# Reshaping an antibody's interface with a phage tail assembly protein

The target, a Faecalibacterium phage tail assembly protein or one domain of it: MEDKKLTLAPEVEEPETAEDTNELYIKFAKPYTFGDKTYTGIDLSGLEDVNGAVLKEAGRVVQKLNKGINPATVEMTMEYAVYMAHHVTNLPSDFFWGLRAPDLVSVKGAVVGFLYGGDGED

The starting antibody Fv: VH: EVQLVESGGGLVQPGGSLRLSCAASGFTISIGNMHWVRQAPGKGLEWVASIRISKNERYYADSVKGRFTISADTSKNTAYLQMNSLRAEDTAVYYCARDEYFMSMAYWGQGTLVTVSS VL: DIQMTQSPSSLSASVGDRVTITCRASQSIGSALAWYQQKPGKAPKLLIYSASRRASGVPSRFSGSRSGTDFTLTISSLQPEDFATYYCQQYVDYPLTFGQGTKVEIK

Folding the sequences together gives this model.
Amino acid sequence: MEDKKLTLAPEVEEPETAEDTNELYIKFAKPYTFGDKTYTGIDLSGLEDVNGAVLKEAGRVVQKLNKGINPATVEMTMEYAVYMAHHVTNLPSDFFWGLRAPDLVSVKGAVVGFLYGGDGED
Amino acid sequence: EVQLVESGGGLVQPGGSLRLSCAASGFTISIGNMHWVRQAPGKGLEWVASIRISKNERYYADSVKGRFTISADTSKNTAYLQMNSLRAEDTAVYYCARDEYFMSMAYWGQGTLVTVSS
Amino acid sequence: DIQMTQSPSSLSASVGDRVTITCRASQSIGSALAWYQQKPGKAPKLLIYSASRRASGVPSRFSGSRSGTDFTLTISSLQPEDFATYYCQQYVDYPLTFGQGTKVEIK
Repeated sequence: MEDKKLTLAPEVEEPETAEDTNELYIKFAKPYTFGDKTYTGIDLSGLEDVNGAVLKEAGRVVQKLNKGINPATVEMTMEYAVYMAHHVTNLPSDFFWGLRAPDLVSVKGAVVGFLYGGDGED
Repeated sequence: EVQLVESGGGLVQPGGSLRLSCAASGFTISIGNMHWVRQAPGKGLEWVASIRISKNERYYADSVKGRFTISADTSKNTAYLQMNSLRAEDTAVYYCARDEYFMSMAYWGQGTLVTVSS
Repeated sequence: DIQMTQSPSSLSASVGDRVTITCRASQSIGSALAWYQQKPGKAPKLLIYSASRRASGVPSRFSGSRSGTDFTLTISSLQPEDFATYYCQQYVDYPLTFGQGTKVEIK
């Protein structure tokens, strides 16, 4: 029902240049197999549709999973980034925890950069 | 406190219809996934249907495709399972469940019994 | 579809025993596996997610492990309240599937 597409910068040209300008598409360094499917990357563009209710829920879940975490640091944790990536892709968190470290770091960078570094055009 | 309360079960004849409700409190159902899982008497757990409410993405077990419809009303914070063309093998306790740990079902209602019998 | 095969279907044990239940996936599921406990007349309760992580409030005597497509739930010292049926469940892809269950009975 809700359109997952926010019209931030979508009307661009060719598929290749569109992929190059889509900072919310994360290309993996090597193909990644999860279950019986192989992924060359994932699309985090659903972050454009995230609202305050989702952010609040992410914070609640991270604090529940990490007893004793300093609340001021929640939004910078890997767990928070994985929650956000899970929310927008509907892939289980195990998908993200199984990524090679550089790919997971790229996912976190995209989430943090989108939510706190700009309006999703970074 | 997260709570899920199912209702709408009962006795129904084969070929009949029934609508189950799952009223949620303590969270907003538009975030994450809601599930229906059933358990026939003396049997194990069988996944029935799931909905990703924010995108209206719906998933069904092969045994119920075309007969059951999962839906949600976010204004009432309630998920539904419309069951049509019911068969004796649909007799079960129906649970609604919510994932919190990204597909593992952390919260369950207490279930509602559906009996399909002549 | 991913089939989950549990063994044994039932077992009897004494309080204090170490109990092991296994679950095999028909294909790779990574660590996307949950264990549930269900007592008679009650809804299932999440025990373990991600193959080895305990859900909130679950006693430390419950543990999970993975070796390839084989998953194990261990109760290190069985307590009277652990009499229940245990189910594994994969959540890597739809259709979501459960094992057929393992009933644990107290001798």

The site was largely helical, with charged residues (D49, E57, R60, K64, D94), nonpolar ones (V54, V61, L65) and the stretch from H86 to P92. The antibody's heavy chain (HC) covered most of it, while the light chain (LC) met P92, D94 and a patch from F34 to K37.

Antibody residues are marked HC or LC and numbered sequentially along each chain; unmarked residues belong to the target. Each variant was built on, and compared with, the best design so far, called the template. Every structure, and every gain, loss or tie, was computed rather than measured.

## 1. HC 31 and LC 91

Replacing I with Q at HC position 31 and Y with Q at LC position 91 gave a variant predicted to bind far worse. HC I31 had rested against A53, V54 and E57, while LC Y91 had covered P92 and hydrogen-bonded to D94. Glutamine offers less nonpolar surface, but the variant could not be placed reliably, and neither replacement could be blamed alone.

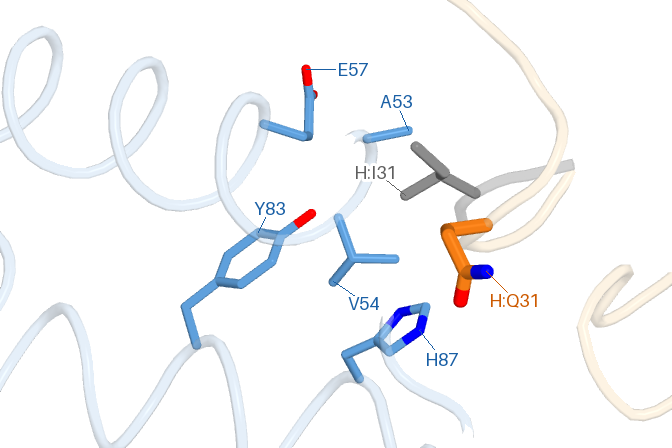
I to Q at HC position 31, laid onto the template's pose near A53, V54 and E57, with the old side chain gray, the new one orange and target residues blue. Throughout, dashed lines are the polar contacts of just the one model drawn; the text counts only contacts that most of the models share.

## 2. HC 104 and LC 29

With S to G at HC position 104 and I to V at LC position 29, the variant ranked far lower. Neither original residue had touched the target consistently, so contacts did not explain the result. No dependable binding pose emerged, perhaps because these residues supported their loops.

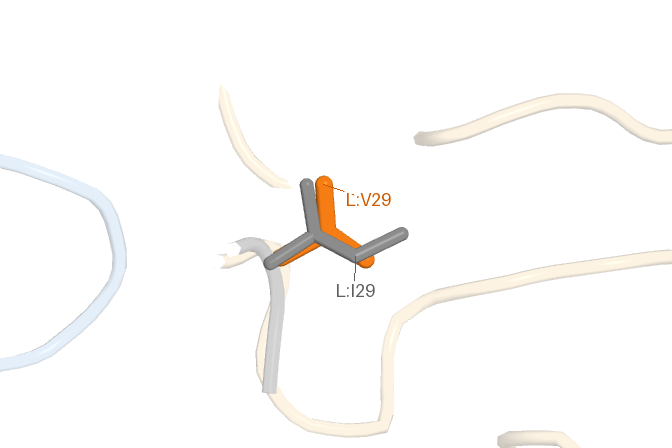
I to V at LC position 29, laid onto the template's pose, with no target residue close enough to draw.

## 3. HC 52

R to F at HC position 52 was expected to make a weaker binder. The arginine had hydrogen-bonded to the backbone of H87 and V88 while leaning on N90. Phenylalanine, having no side-chain donors, kept only the N90 contact. HC K55 traded its salt bridge with D49 for a bond to the V88 backbone, and LC A32 lost touch with D94.

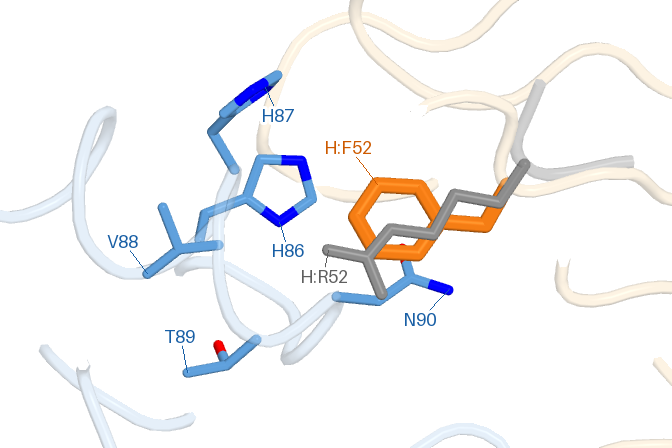
R to F at HC position 52, beside H87, V88 and N90.

## 4. LC 32 and LC 49

The variant carrying A to G at LC position 32 and Y to R at LC position 49 was far inferior by the score. LC A32 had lain against D94, and the framework residue LC Y49 had grazed L65. Losing a methyl group or putting charge near a leucine might have hurt, but the pose was too uncertain to tell.

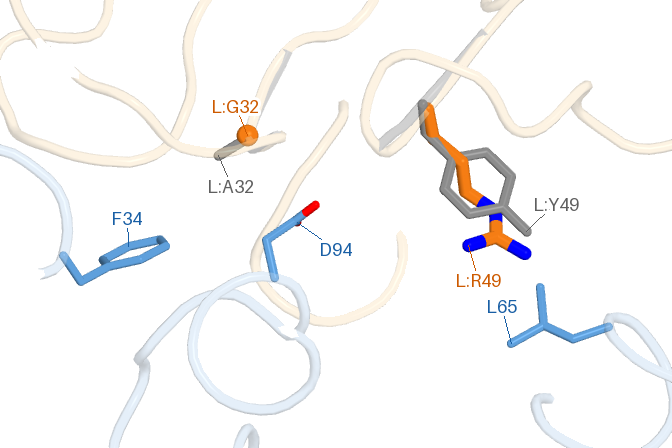
A to G at LC position 32 and Y to R at LC position 49, laid onto the template's pose near D94 and L65.

## 5. LC 49

Y to I at LC position 49 was predicted to bind better, and this variant became the template. Isoleucine gave up the tyrosine's faint contact with L65 and made no lasting one of its own. The contacts here did not explain the gain, though a smaller side chain may have let neighboring loops settle.

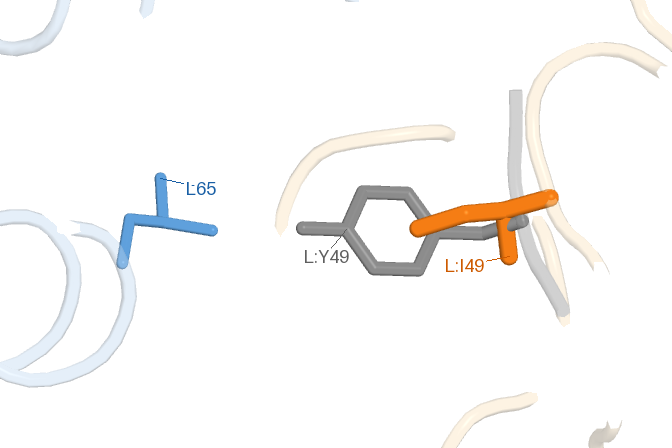
Y to I at LC position 49, near L65.

## 6. HC 31

After I to M at HC position 31, the variant ranked lower. Methionine still met A53, V54 and E57, and its backbone added a hydrogen bond to H87. The contacts thus showed no loss; compact, branched isoleucine possibly suited this helix face better than a flexible chain.

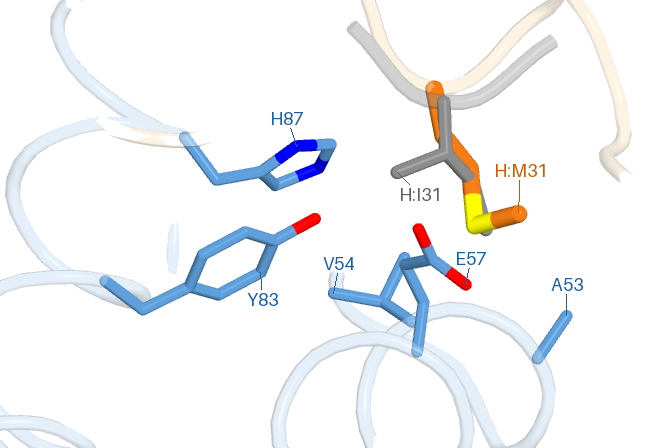
I to M at HC position 31, beside A53, V54, E57 and H87.

## 7. LC 30

A weaker binder was expected from G to Y at LC position 30. Where glycine had only brushed G35, tyrosine lay against F34 and G98, and the HC E100 backbone gained a hydrogen bond to H86. These additions did not account for the decline. The loop may have needed glycine's backbone freedom.

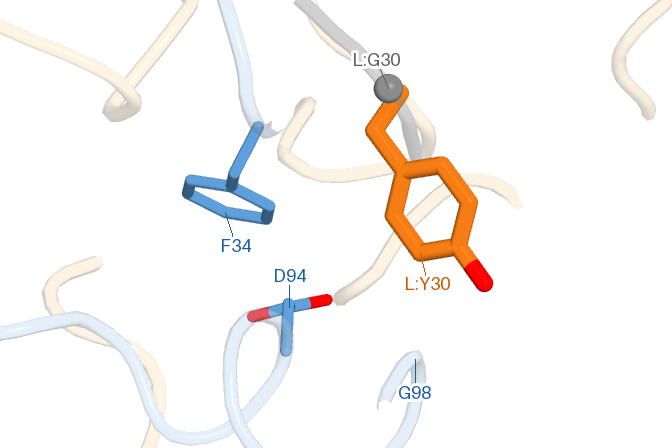
G to Y at LC position 30, near F34, D94 and G98.

## 8. LC 50

S to V at LC position 50 was predicted to bind far worse. Serine had hydrogen-bonded to D94, and the variant had no trustworthy pose. Valine cannot make that bond and would put nonpolar bulk beside a carboxylate, a plausible reason for the drop.

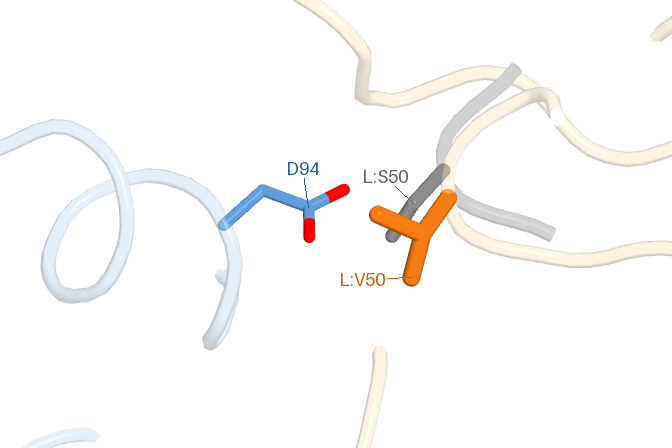
S to V at LC position 50, near D94.

## 9. HC 52

The variant with R to S at HC position 52 ranked far lower. Serine made neither backbone bond to H87 and V88 and scarcely reached N90. HC K55 again left D49, this time settling against T89 and N90. Together with the phenylalanine result, this suggested that the position needed both reach and hydrogen-bond donors.

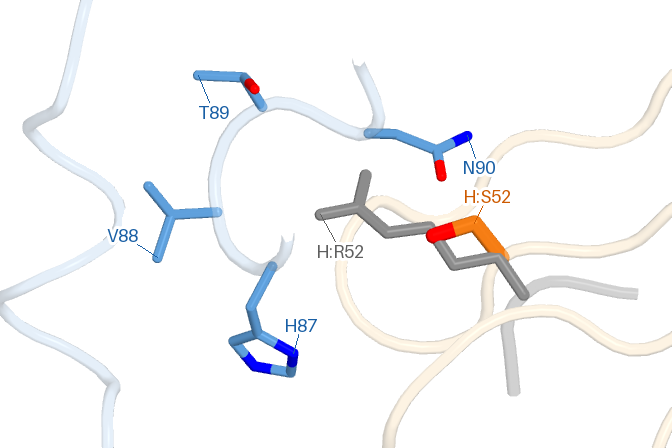
R to S at HC position 52, near H87, V88 and N90.

## 10. LC 92

V to L at LC position 92 was inferior by the score. Leucine kept valine's contact with F34 and extended to G35, whose backbone also gained a hydrogen bond from LC S28. No lost contact explained the result, but extra aliphatic bulk was evidently not enough here.

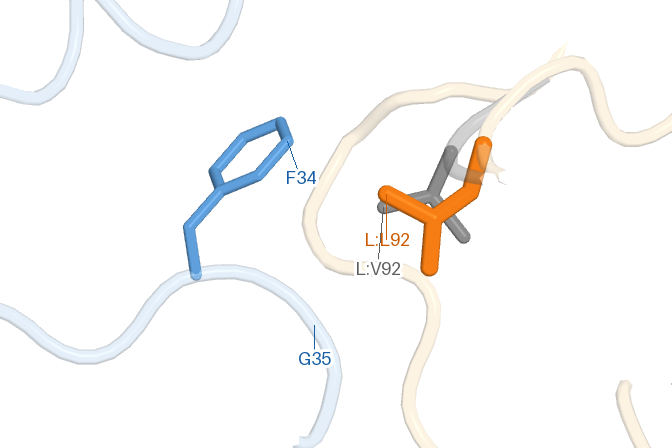
V to L at LC position 92, beside F34 and G35.

## 11. HC 101 and HC 104

Combining Y to P at HC position 101 with S to G at HC position 104 produced a much weaker predicted binder. In this template, HC Y101 nestled among V61, L65, V82, Y83 and S93, with hydrogen bonds to E79, S93 and W97. Proline, lacking the ring, hydroxyl and backbone NH, touched only Y83 and H86.

HC F102 took over some of that packing, while HC E100 lost V61 and HC M103 lost H86 and P92. Removing the tyrosine was the likelier cause, although HC position 104, still out of steady contact, may have contributed.

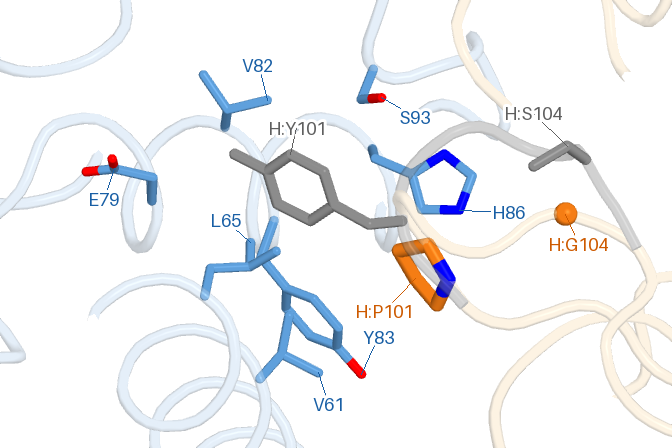
Y to P at HC position 101 and S to G at HC position 104, near V61, L65, V82, Y83 and S93.

## 12. HC 32

With G to H at HC position 32, the variant ranked higher and became the template. Glycine had only skimmed H87, whereas histidine sat against E57, where a polar ring could plausibly fill space beside an acid. Elsewhere, LC S31 gained a hydrogen bond to D94 and HC E100 lost contact with V61.

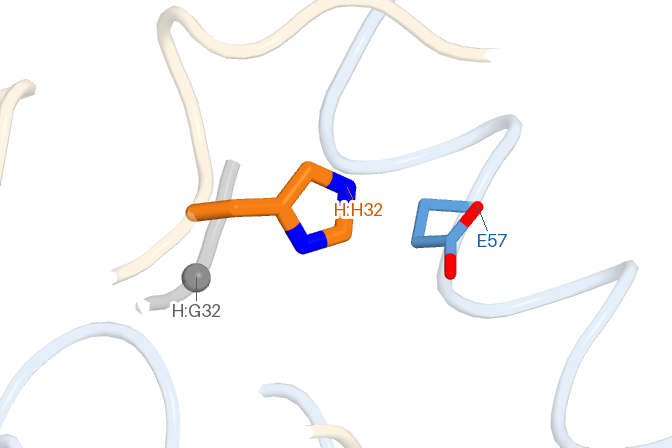
G to H at HC position 32, beside E57.

## 13. HC 52 and HC 59

R to G at HC position 52, together with Y to E at HC position 59, was predicted to bind far worse, and no convincing pose was found. Glycine could not supply the arginine's bonds to H87 and V88, consistent with the earlier losses there. HC Y59 had only grazed N90, and the share of its replacement remained unknown.

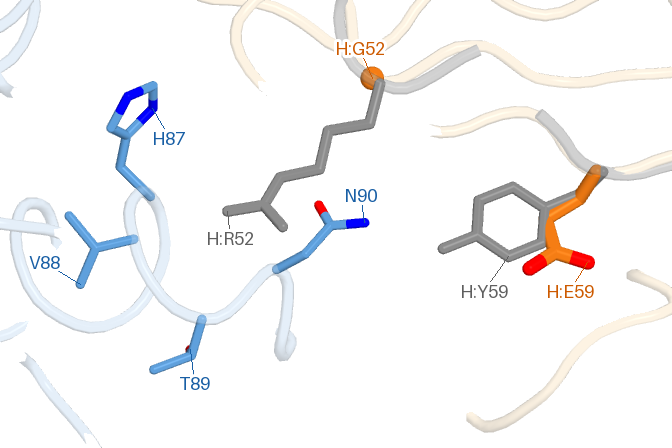
R to G at HC position 52 and Y to E at HC position 59, laid onto the template's pose near H87, V88 and N90.

## 14. HC 54

S to W at HC position 54 left the ranking about the same. Serine had made no stable contact, while tryptophan spread over D49, V50, H87 and V88, and LC S28 came to rest on G35. The cost of covering charged D49 may have offset the nonpolar packing. The template was unchanged.

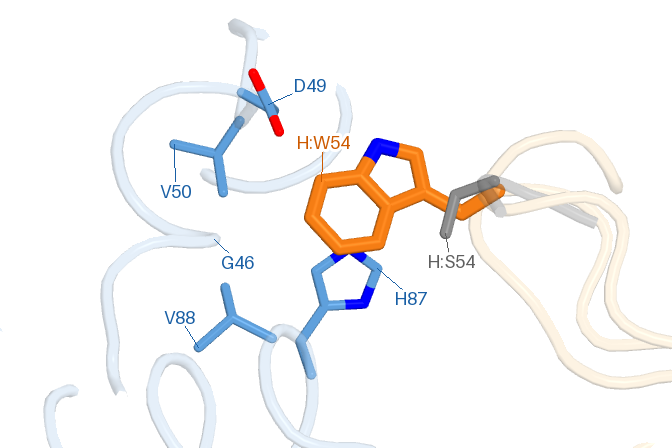
S to W at HC position 54, beside D49, V50, H87 and V88.

## 15. HC 54 and LC 92

Pairing S to W at HC position 54 with V to Y at LC position 92 gave a variant expected to be a stronger binder, and both replacements entered the template. Tryptophan made the same contacts as before. Where valine had met only F34, tyrosine covered F34, G35 and D36, hydrogen-bonding to the backbone of F34 and D36 and to the D36 side chain.

Since the tryptophan alone had been neutral, the gain probably came from the tyrosine or from the pairing. Unlike leucine, tyrosine could satisfy this patch's polar groups as well as pack against it.

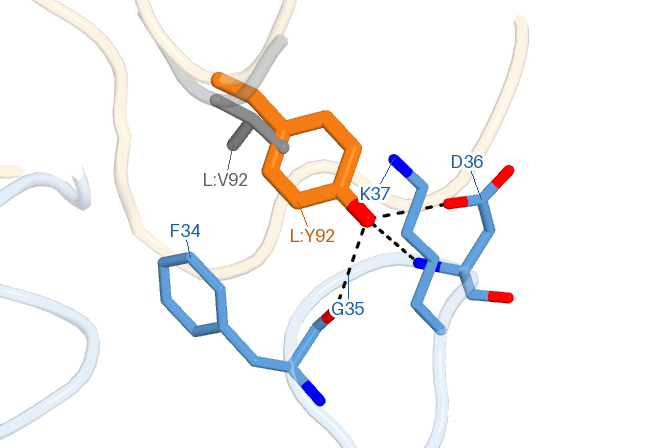
V to Y at LC position 92, beside F34, G35, D36 and K37.

## 16. HC 102

Predicted binding was essentially unchanged by F to Y at HC position 102, so the template stayed. Tyrosine kept the contacts with S93 and D94 and added W97, but its hydroxyl found no bonding partner on the target. LC D93 lost its salt bridge with K37, perhaps cancelling any benefit.

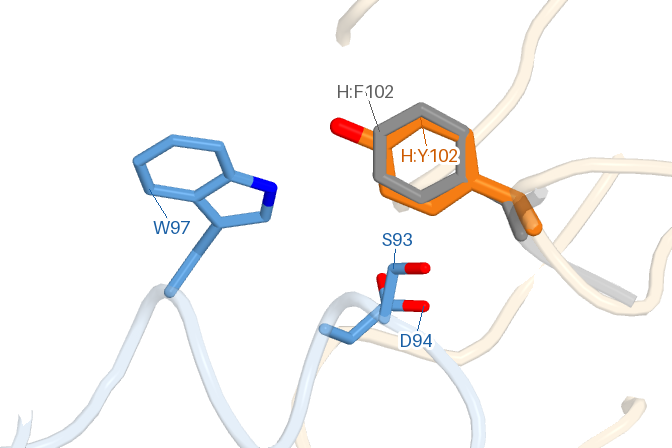
F to Y at HC position 102, beside S93, D94 and W97.

## 17. HC 98 and LC 29

The variant with R to F at HC position 98 and I to T at LC position 29 ranked lower. HC R98 had formed a salt bridge with E57, despite lying near the positive R60; phenylalanine held no regular contact. At LC position 29, a faint touch on G35 merely extended to F34.

HC H32 gained a hydrogen bond to E57, but HC Y101 lost a backbone bond with S93 and LC D93 lost its pairing with K37. Losing the arginine was a plausible cause, though neither replacement was tested alone.

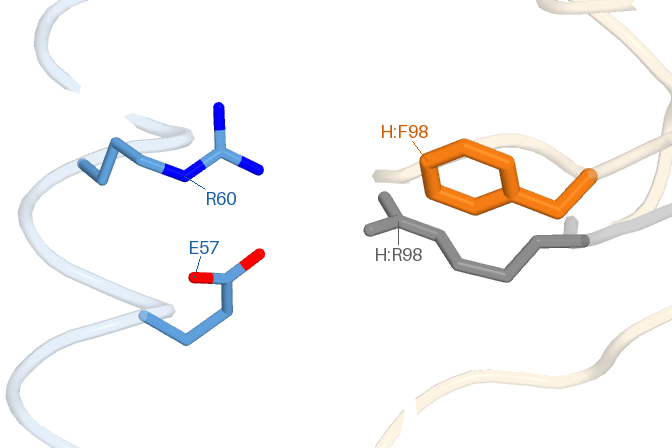
R to F at HC position 98, near E57 and R60.

## The resulting design

The best design overall was variant 15: VH: EVQLVESGGGLVQPGGSLRLSCAASGFTISIHNMHWVRQAPGKGLEWVASIRIWKNERYYADSVKGRFTISADTSKNTAYLQMNSLRAEDTAVYYCARDEYFMSMAYWGQGTLVTVSS VL: DIQMTQSPSSLSASVGDRVTITCRASQSIGSALAWYQQKPGKAPKLLIISASRRASGVPSRFSGSRSGTDFTLTISSLQPEDFATYYCQQYYDYPLTFGQGTKVEIK

It carried G to H at HC position 32, S to W at HC position 54, Y to I at LC position 49 and V to Y at LC position 92. It was predicted to bind far better than the starting antibody, with a confidently modelled interface.

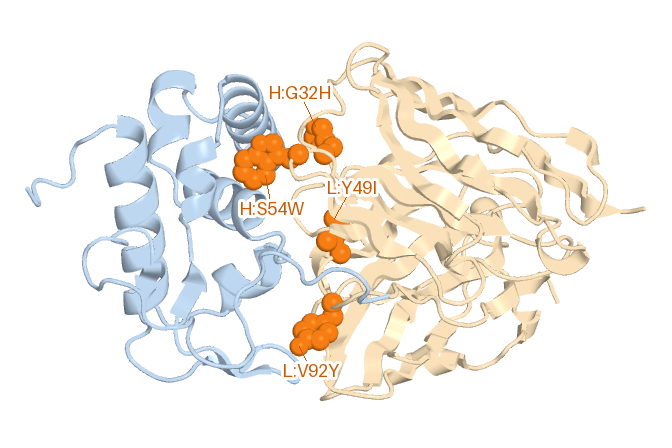
The final complex, with the target pale blue, the antibody pale orange and the side chains that differ from the start as orange spheres.

## What the target wanted

On the HC, the predictions favored a long hydrogen-bond donor, HC R52, for the H87 and V88 backbone, and a tyrosine, HC Y101, among V61, L65, V82 and Y83. They preferred branched HC I31 against A53 and V54, and polar HC H32 beside E57. Opposite charges met throughout the final model: HC K55 with D49, HC R98 with E57, and HC E100 with R60 and K64. Tryptophan at HC position 54 and either F or Y at HC position 102 were tolerated.

On the LC, they favored hydroxyls around D94, supplied by LC S31, LC S50 and LC Y91, and isoleucine over tyrosine at LC position 49. The patch from F34 to D36 appeared to suit a ring that could also hydrogen-bond, as LC Y92 did.

The predictions argued against replacing HC R52, putting valine at LC position 50, or adding tyrosine at LC position 30 or leucine at LC position 92. Every variant that introduced a glycine ranked far lower, though always alongside another replacement. Extra contacts alone were a poor guide to predicted binding.